# Antibody Fv variants against the KIF1B PH domain

Target, the PH domain of rat kinesin-like protein KIF1B: VVSKKGYLHFKEPLSSNWAKHFVVVRRPYVFIYNSDKDPVERGIINLSTAQVEYSEDQQAMLKTPNTFAVCTKHRGVLLQALNDKDMNDWLYAFNPLLA

Starting Fv: VH: QVQLVQSGAEVKKPGSSVKVSCKASGYTFTYILFNWVRQAPGQGLEYLGIIQALFGYENYNEKFKGRVTITADKSTSTAYMELSSLRSEDTAVYYCARQVYWLFPSPTDDFVWGQGTMVTVSS VL: DVVMTQSPLSLPVTLGQPASISCRSSQSLVDVNGNNLLYWFQQRPGQSPRRLIYQASNRDSGVPDRFSGSGSGTDFTLKISRVEAEDVGVYYCMQDLKNPRTFGQGTKLEIK

In silico complex, binder last:
Amino acid sequence: VVSKKGYLHFKEPLSSNWAKHFVVVRRPYVFIYNSDKDPVERGIINLSTAQVEYSEDQQAMLKTPNTFAVCTKHRGVLLQALNDKDMNDWLYAFNPLLA
Amino acid sequence: QVQLVQSGAEVKKPGSSVKVSCKASGYTFTYILFNWVRQAPGQGLEYLGIIQALFGYENYNEKFKGRVTITADKSTSTAYMELSSLRSEDTAVYYCARQVYWLFPSPTDDFVWGQGTMVTVSS
Amino acid sequence: DVVMTQSPLSLPVTLGQPASISCRSSQSLVDVNGNNLLYWFQQRPGQSPRRLIYQASNRDSGVPDRFSGSGSGTDFTLKISRVEAEDVGVYYCMQDLKNPRTFGQGTKLEIK
């Protein structure tokens, strides 16, 4: 069952740049594609082993609206949603306890 | 406040290697990117490469690929740059610079430079 | 690699007069949020570089307001409205869009 799908911006790991990817949340997995027309996932996150992190203080202090992190033991990625409502919908999709 | 403290000056012979350390103090829960840049006497800034302290993601300027190795020890928040097969043209001040990966650039405490490490290569 | 080109490379200026330094990139530095990923650094004689401007136009804390950055896409400018003796040094632009990060050649500002 798909909990949410749509575009998110992904912070590149070694630059200030962001990349846009199409994301499909089908718990416990998040599938990452280059676009909504791409038939092959380019990345997978297992939410059962991931932590979703969010800091309102950092959001307010920095000009980085609607961002949250998803961290596993071995990887971390910073994601950005389109607006506040989209942000809340994504947080809920990634971890329903954040609603 | 964040400080970057680099290892001391070194004098090396051609063909040898040098390893420069860069310790970040005062770090917080943010992800740290260590940039390495060098400056030959009287010359401009030249980028060597970068490592993300937490997960070890790395990238190198292709000019130095094969000779430069950048590593990080996340438990001590220390980065290392090793340059091998040294030549006299590698004589330079080597800088590390800390950048916060997690968030957009900030007007404070971001992109902080170390004091520099002079490496002299002479026979 | 993104090529960064500065001009002039040498900039003698009379105290109290304005100074302007140009930086051009070989490709657009605009990210998906509309930010220009360009930094300006100042290196005073004998010192480590210091960031002055981030995202093309935002001054770092403690940077005097006589410094201003402008431009977008591929063309950027650093201006000093009234040059002071302490402004002597070399100024570098740097792009932070792609790895490897790349610098301009530097502009040496001197007092005539």

The site centred on the target's P13–N17 loop and the flanking strand residues H9, K11 and W18. Beside it lay a surface running from A69 to Q80, and a helical stretch carrying Q58, M61 and L62. The starting Fv held the loop between its heavy-chain CDRs and CDR-L3, with CDR-L1 against W18 and CDR-H2 reaching H74–G76.

Binder residues carry the prefix H: or L: for the heavy or light chain, and target residues have none. Numbering is sequential along each chain and follows no antibody scheme. Binding was never measured; all structures and outcomes here were computed predictions.

1. The first variant was H:Y101W/H:F104W/L:D96H. In the starting parent, H:Y101 packed against K11 and P13 and hydrogen-bonded to the K11 backbone, H:F104 had no persistent contact, and L:D96 held S16 through hydrogen bonds, including one between backbones. The predicted outcome was a less stable complex, and the parent stayed. The variant could not be placed reliably on the target, so the cause was uncertain, though histidine may have fitted poorly where aspartate had met the serine.

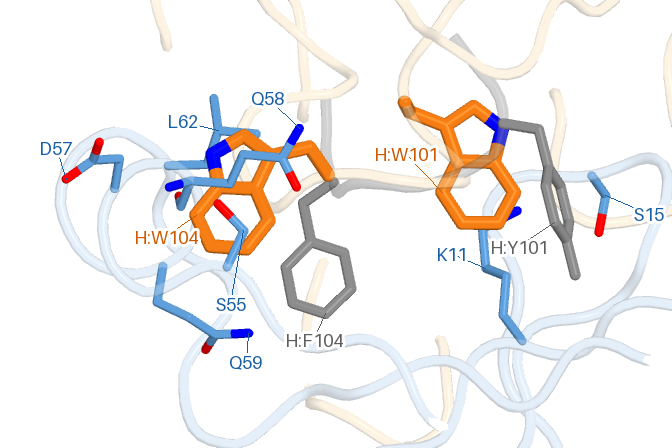
H:Y101W/H:F104W overlaid on the parent's pose near K11, Q58 and L62, with old side chains in gray, new ones in orange and target residues in blue. Throughout, dashed lines are the polar contacts of just the one model drawn; a bond that most other predictions lack is treated as absent in the text.

2. H:Q52K/H:F55Y/H:Y57I altered CDR-H2, where H:Q52 grazed P13 and L14, H:Y57 packed against the same pair, and H:F55 lay on H74, R75 and G76. Under this variant, interaction with the target was predicted to be disfavoured, and it was dropped. No dependable binding geometry emerged. A charge beside the nonpolar P13 and L14, or an added hydroxyl at H:55, could have been costly, but neither was tested alone.

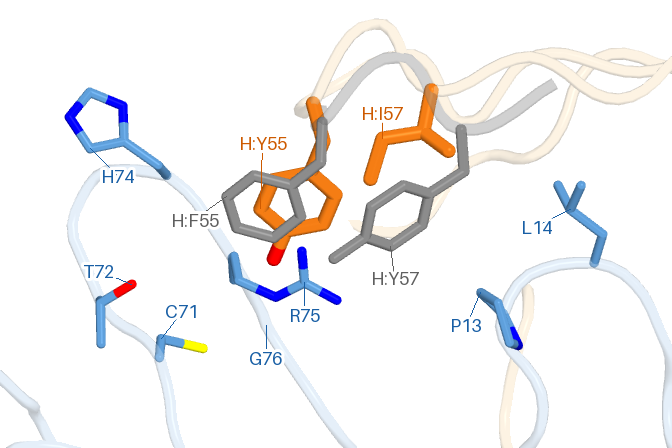
H:F55Y/H:Y57I overlaid on the parent's pose, with P13, L14 and H74–G76.

3. H:Y101F/H:S106R/L:D96M changed the tyrosine on K11 and P13, a CDR-H3 serine with no regular partner, and the aspartate bonded to S16. Binding was modelled for the combination, which hurt it badly, so the parent was kept. The model settled on no clear pose. Methionine cannot reproduce a carboxylate's hydrogen bonding, which offered one plausible cause among the three mutations.

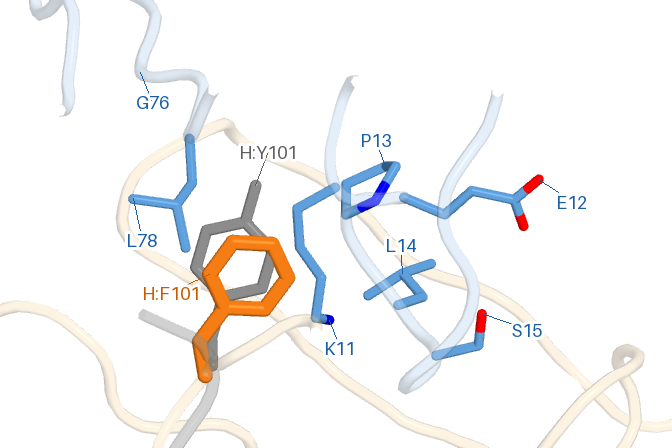
H:Y101F overlaid on the parent's pose, with K11, P13 and L78.

4. In H:L33K/H:P105L/L:V32L, the original H:L33 brushed P13 and L14, H:P105 made no lasting contact, and L:V32 sat against H9 and W18. Once these mutations were made, the predicted interaction was severely undermined, and none was retained. With no trustworthy pose to inspect, the possible causes included a lysine beside a hydrophobic patch, a looser CDR-H3 without its proline, and crowding at W18.

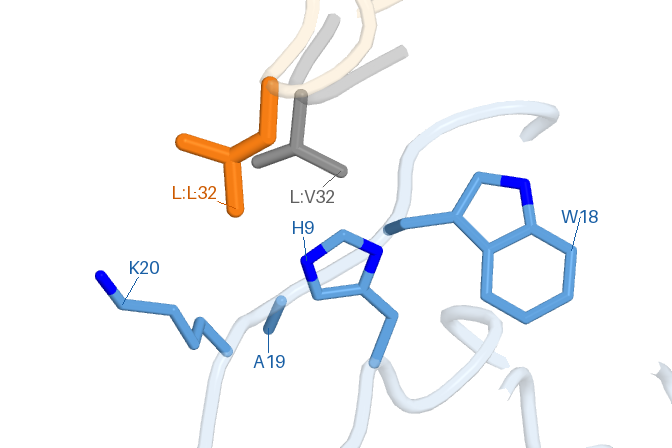
L:V32L overlaid on the parent's pose, with H9 and W18.

5. H:Y57I/H:D109N/L:L97F replaced the tyrosine on P13 and L14, a CDR-H3 aspartate with no stable contact, and a CDR-L3 leucine that packed against N17 while its backbone bonded to S15. In the prediction, this mutant looked like a large improvement, and it became the parent. H:I57 still covered P13 and L14, H:N109 reached L62, and L:F97 packed against N17 with its backbone now bonded to that residue. L:N35 and L:Q55 also gained hydrogen bonds to the L62 backbone. Removing a charge may have let the Fv settle against this nonpolar part of the helix, although no single mutation could be credited.

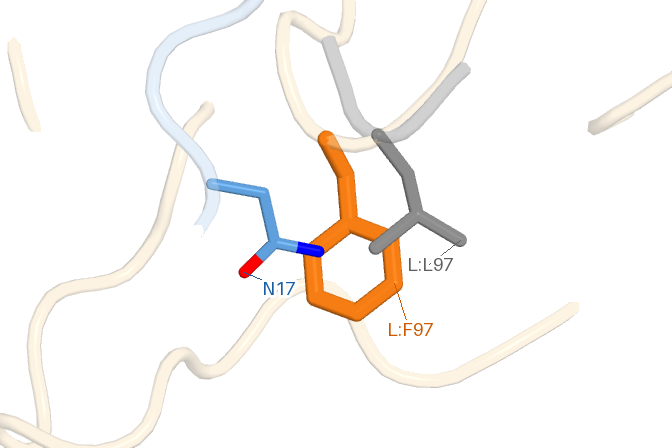
L:L97F beside target N17.

6. L:N58T was a single mutation in CDR-L2, at an asparagine that only skimmed K63. Its computed outcome was a more stable complex, and it was carried forward. Threonine touched K63 just as lightly, so the contacts did not explain the gain.

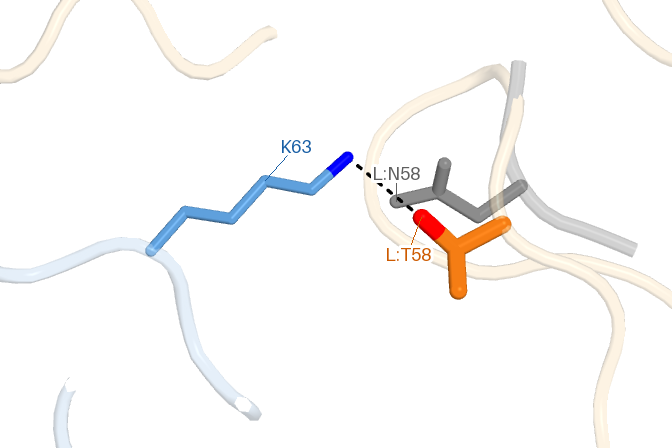
L:N58T beside target K63.

7. H:F55H/L:Y54F/L:D96N involved the phenylalanine on H74–G76, a framework tyrosine at the edge of M61, and the aspartate that packed against S15 and S16 and bonded to the latter. Under this variant, the modelled interaction was strongly disfavoured, and the parent stood. No reliable pose was found. Histidine is more polar than phenylalanine, and asparagine is a weaker hydrogen-bond acceptor than aspartate, so either established contact might have suffered despite the similar shapes.

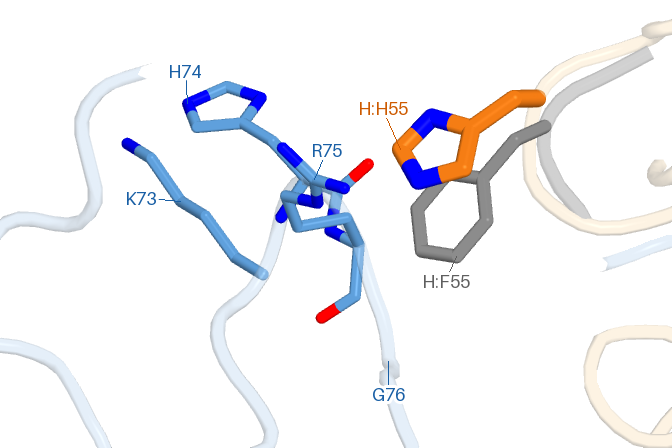
H:F55H overlaid on the parent's pose, with K73–G76.

8. Before H:Y31E/H:Y101H/L:D31G, H:Y31 rested on G76, H:Y101 packed against K11 and now bonded to S16, and L:D31 lay against W18. Binding was evaluated for the set, which was predicted to hurt it greatly, and it was discarded. The variant's position on the target was too uncertain to assign contacts. Glycine left no side chain at L:31 to meet W18, which may have contributed alongside the two tyrosine replacements.

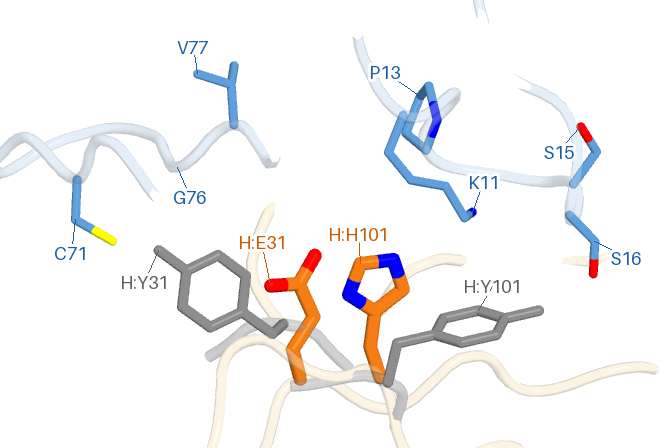
H:Y101H/H:Y31E with target K11, S16 and G76.

9. H:E58T/H:W102L/L:T58N changed a glutamate marginally touching L14 and a tryptophan packed against A69 and L78, and restored the asparagine near K63. Once they were made, the computed interaction was much weakened, and the parent was retained. H:T58 and L:N58 remained peripheral, while H:L102 only grazed L78. Packing was also lost between H:I57 and P13, H:P107 and Q58, and H:N109 and L62. Undoing variant 6 probably cost something, and in this setting leucine appeared not to fill the space the tryptophan had left.

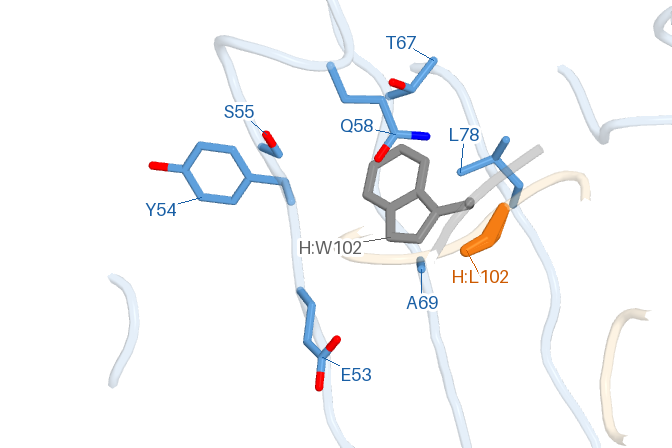
H:W102L with target Q58, A69 and L78.

10. H:E58F changed only the CDR-H2 glutamate at the fringe of L14. As modelled, the mutant looked like a large step backward and was not kept. Phenylalanine engaged L14 no better, while H:P107 lost Q58, H:N109 lost L62 and L:D96 lost S15. Both replacements of H:E58 thus coincided with lost helix contacts, suggesting that the glutamate helped position the Fv indirectly.

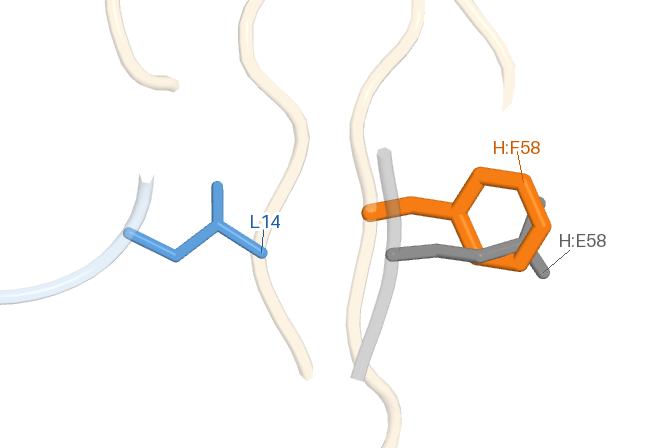
H:E58F beside target L14.

11. H:N59M altered the next residue, which also made only glancing contact with L14. The predicted outcome was a complex of about the same stability, and the parent stayed. Methionine likewise remained at the margin of L14, so its hydrophobic side chain apparently found little to pack against.

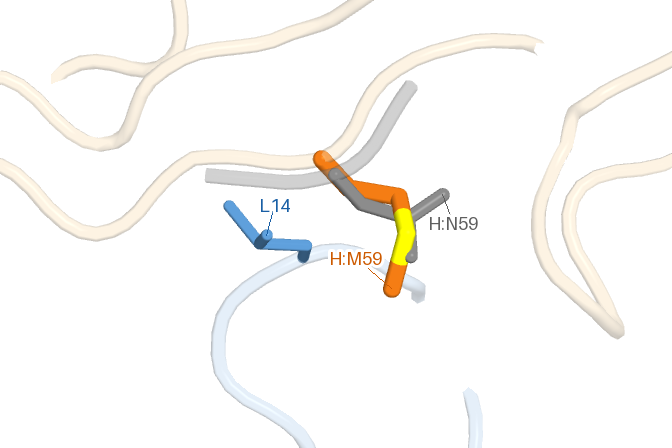
H:N59M beside target L14.

12. H:L33V/H:T108Q/L:D31N replaced a leucine that by now packed against L14, a threonine lightly touching Q58 and M61, and the aspartate on W18. Under this variant, interaction was expected to be disfavoured, and it was set aside. The backbone of H:Q108 bonded to Q58, L:N31 bonded to the S16 backbone, and H:Y31 gained packing with V77 and L78 and a bond to the L78 backbone. However, H:V33 merely brushed P13 and L14, and L:31 no longer packed against W18. The new hydrogen bonds seemingly did not repay that lost packing.

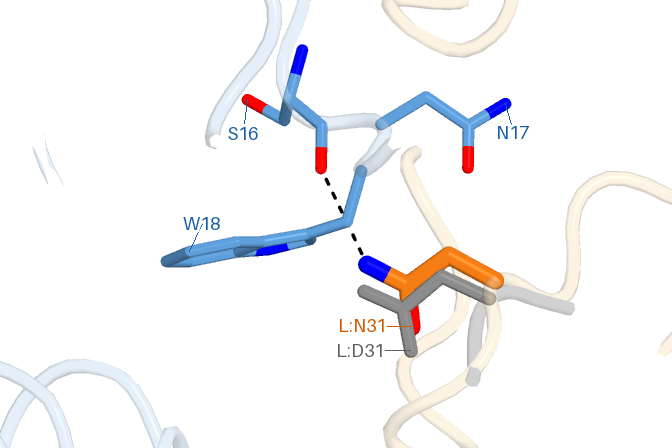
L:D31N with target S16, N17 and W18.

13. In H:I50L/H:F55E/L:N35T, the parent residues were an isoleucine on L14, the phenylalanine on H74–G76, and an asparagine bonded to the backbone of L62 and K63. Binding was computed for these mutations, which hurt it severely, and none was adopted. No credible pose resulted. Glutamate gave up the aromatic surface, whatever attraction R75 might have offered, and threonine may have been too short to reach the target backbone.

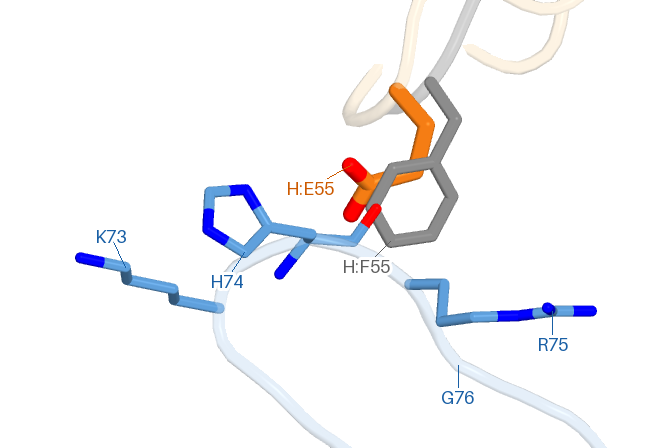
H:F55E overlaid on the parent's pose, with K73–G76.

14. H:I57Y/H:Y101D/H:W102L restored tyrosine over P13 and L14, and replaced both the tyrosine contacting K11 and S16 and the tryptophan on A69 and L78. Once these were made, the predicted interaction was strengthened, and the variant became the parent. H:Y57 kept the loop packing, H:D101 had no consistent contact, and H:L102 packed against L62. H:L103 gained G76 and V77, H:F104 exchanged packing with E53 for a bond from its backbone to Q58, and H:P107 lost Q58. The smaller residues probably allowed CDR-H3 to reseat. H:W102L had also been part of variant 9, so its effect may have depended on the accompanying mutations.

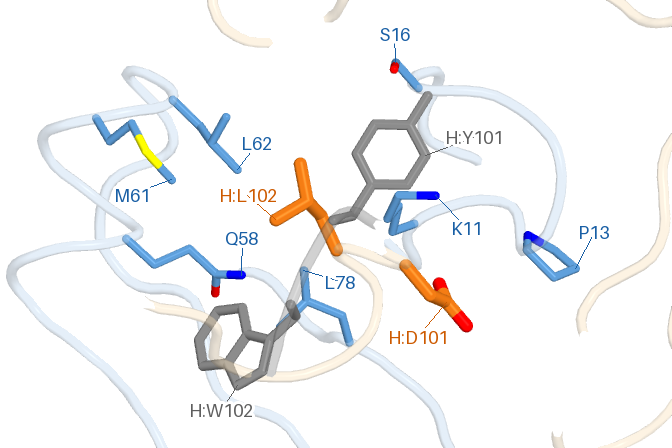
H:W102L/H:Y101D with target K11, S16, L62 and L78.

15. L:T58S/L:D96N/L:F97Y made conservative changes to the threonine near K63, the aspartate on S15 and S16, and the phenylalanine on N17. The mutant looked like a major step backward in predicted binding, and the parent remained. It could not be docked with any certainty. Every variant replacing L:D96 had now lost a defined pose, which pointed to that aspartate, although it was never mutated alone.

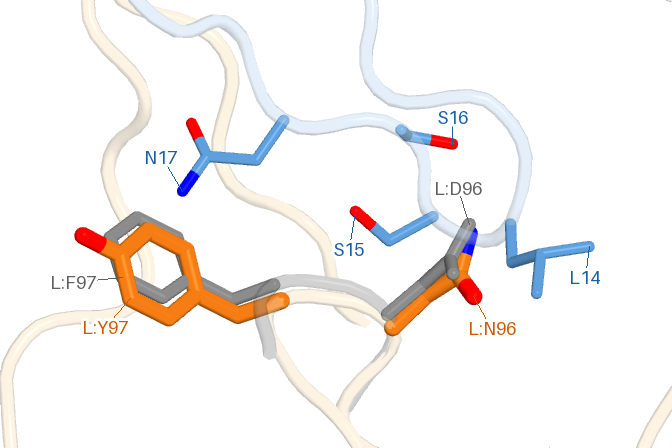
L:D96N/L:F97Y overlaid on the parent's pose, with L14–N17.

16. H:T108W/L:D31T/L:Y54M changed a threonine grazing M61, the aspartate on W18, and the framework tyrosine bordering M61 and L62. The modelled outcome was a far less stable complex, and the variant was dropped. H:W108 still only skimmed M61, L:T31 packed against N17 instead of W18, and L:M54 had no sustained contact. The pose shifted, separating H:L102 from L62 and H:L103 from V77 and breaking the H:F104 bond to Q58. Lost support at W18 or added bulk near the helix could have displaced the Fv.

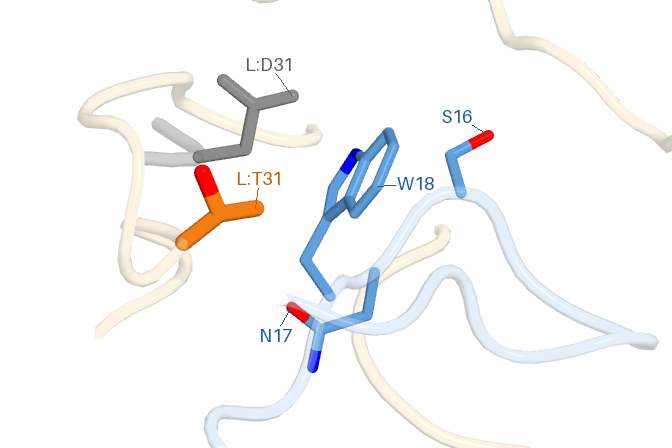
L:D31T with target S16, N17 and W18.

The best design was variant 14, whose predicted binding ranked far above that of the start and whose interface was modelled with confidence. It carried H:Y101D/H:W102L/H:D109N/L:N58T/L:L97F, with H:57 back at its original tyrosine.

Final Fv: VH: QVQLVQSGAEVKKPGSSVKVSCKASGYTFTYILFNWVRQAPGQGLEYLGIIQALFGYENYNEKFKGRVTITADKSTSTAYMELSSLRSEDTAVYYCARQVDLLFPSPTNDFVWGQGTMVTVSS VL: DVVMTQSPLSLPVTLGQPASISCRSSQSLVDVNGNNLLYWFQQRPGQSPRRLIYQASTRDSGVPDRFSGSGSGTDFTLKISRVEAEDVGVYYCMQDFKNPRTFGQGTKLEIK

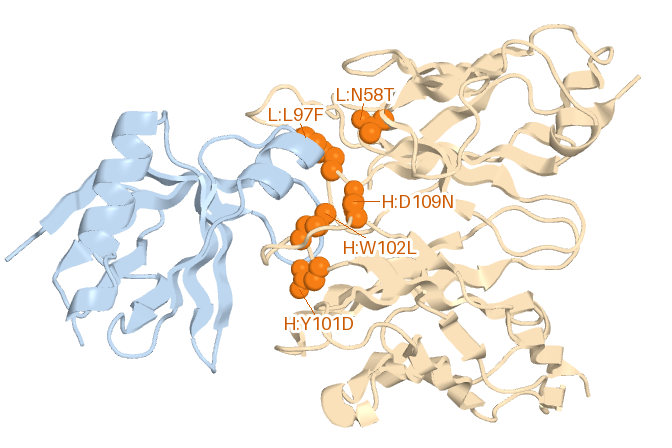
The whole final complex, with the target in pale blue, the binder in pale orange and side chains that differ from the start as orange spheres.

The predictions favoured a binder that met the P13–N17 loop with two kinds of chemistry. P13 and L14 took hydrophobic packing, from H:I50 on L14 and either tyrosine or isoleucine at H:57 on both. The polar end took hydrogen bonds, from aspartate at L:96 to S16 and from the backbone of L:F97 to N17. On the flanks, the preferred designs kept aromatic H:F55 against H74 and R75, and compact L:D31 and L:V32 against W18.

They also favoured reaching the helix, with the neutral amides of L:N35 and L:Q55 bonding to the backbone around L62 and H:N109 resting on M61. The nonpolar run from H:L102 to H:P105 covered L62 and the adjoining strands, while H:101 did not need a ring in that arrangement. At the periphery, threonine at L:58 and glutamate at H:58 were preferred despite making little contact.

The changes to avoid were H:E58F and, on the weaker evidence of combined mutations, replacements of L:D96, H:F55, L:D31 or H:L33. Larger hydrophobic residues at the rim brought no predicted gain, and neither did extra hydrogen bonds that came with poorer packing on L14 and W18.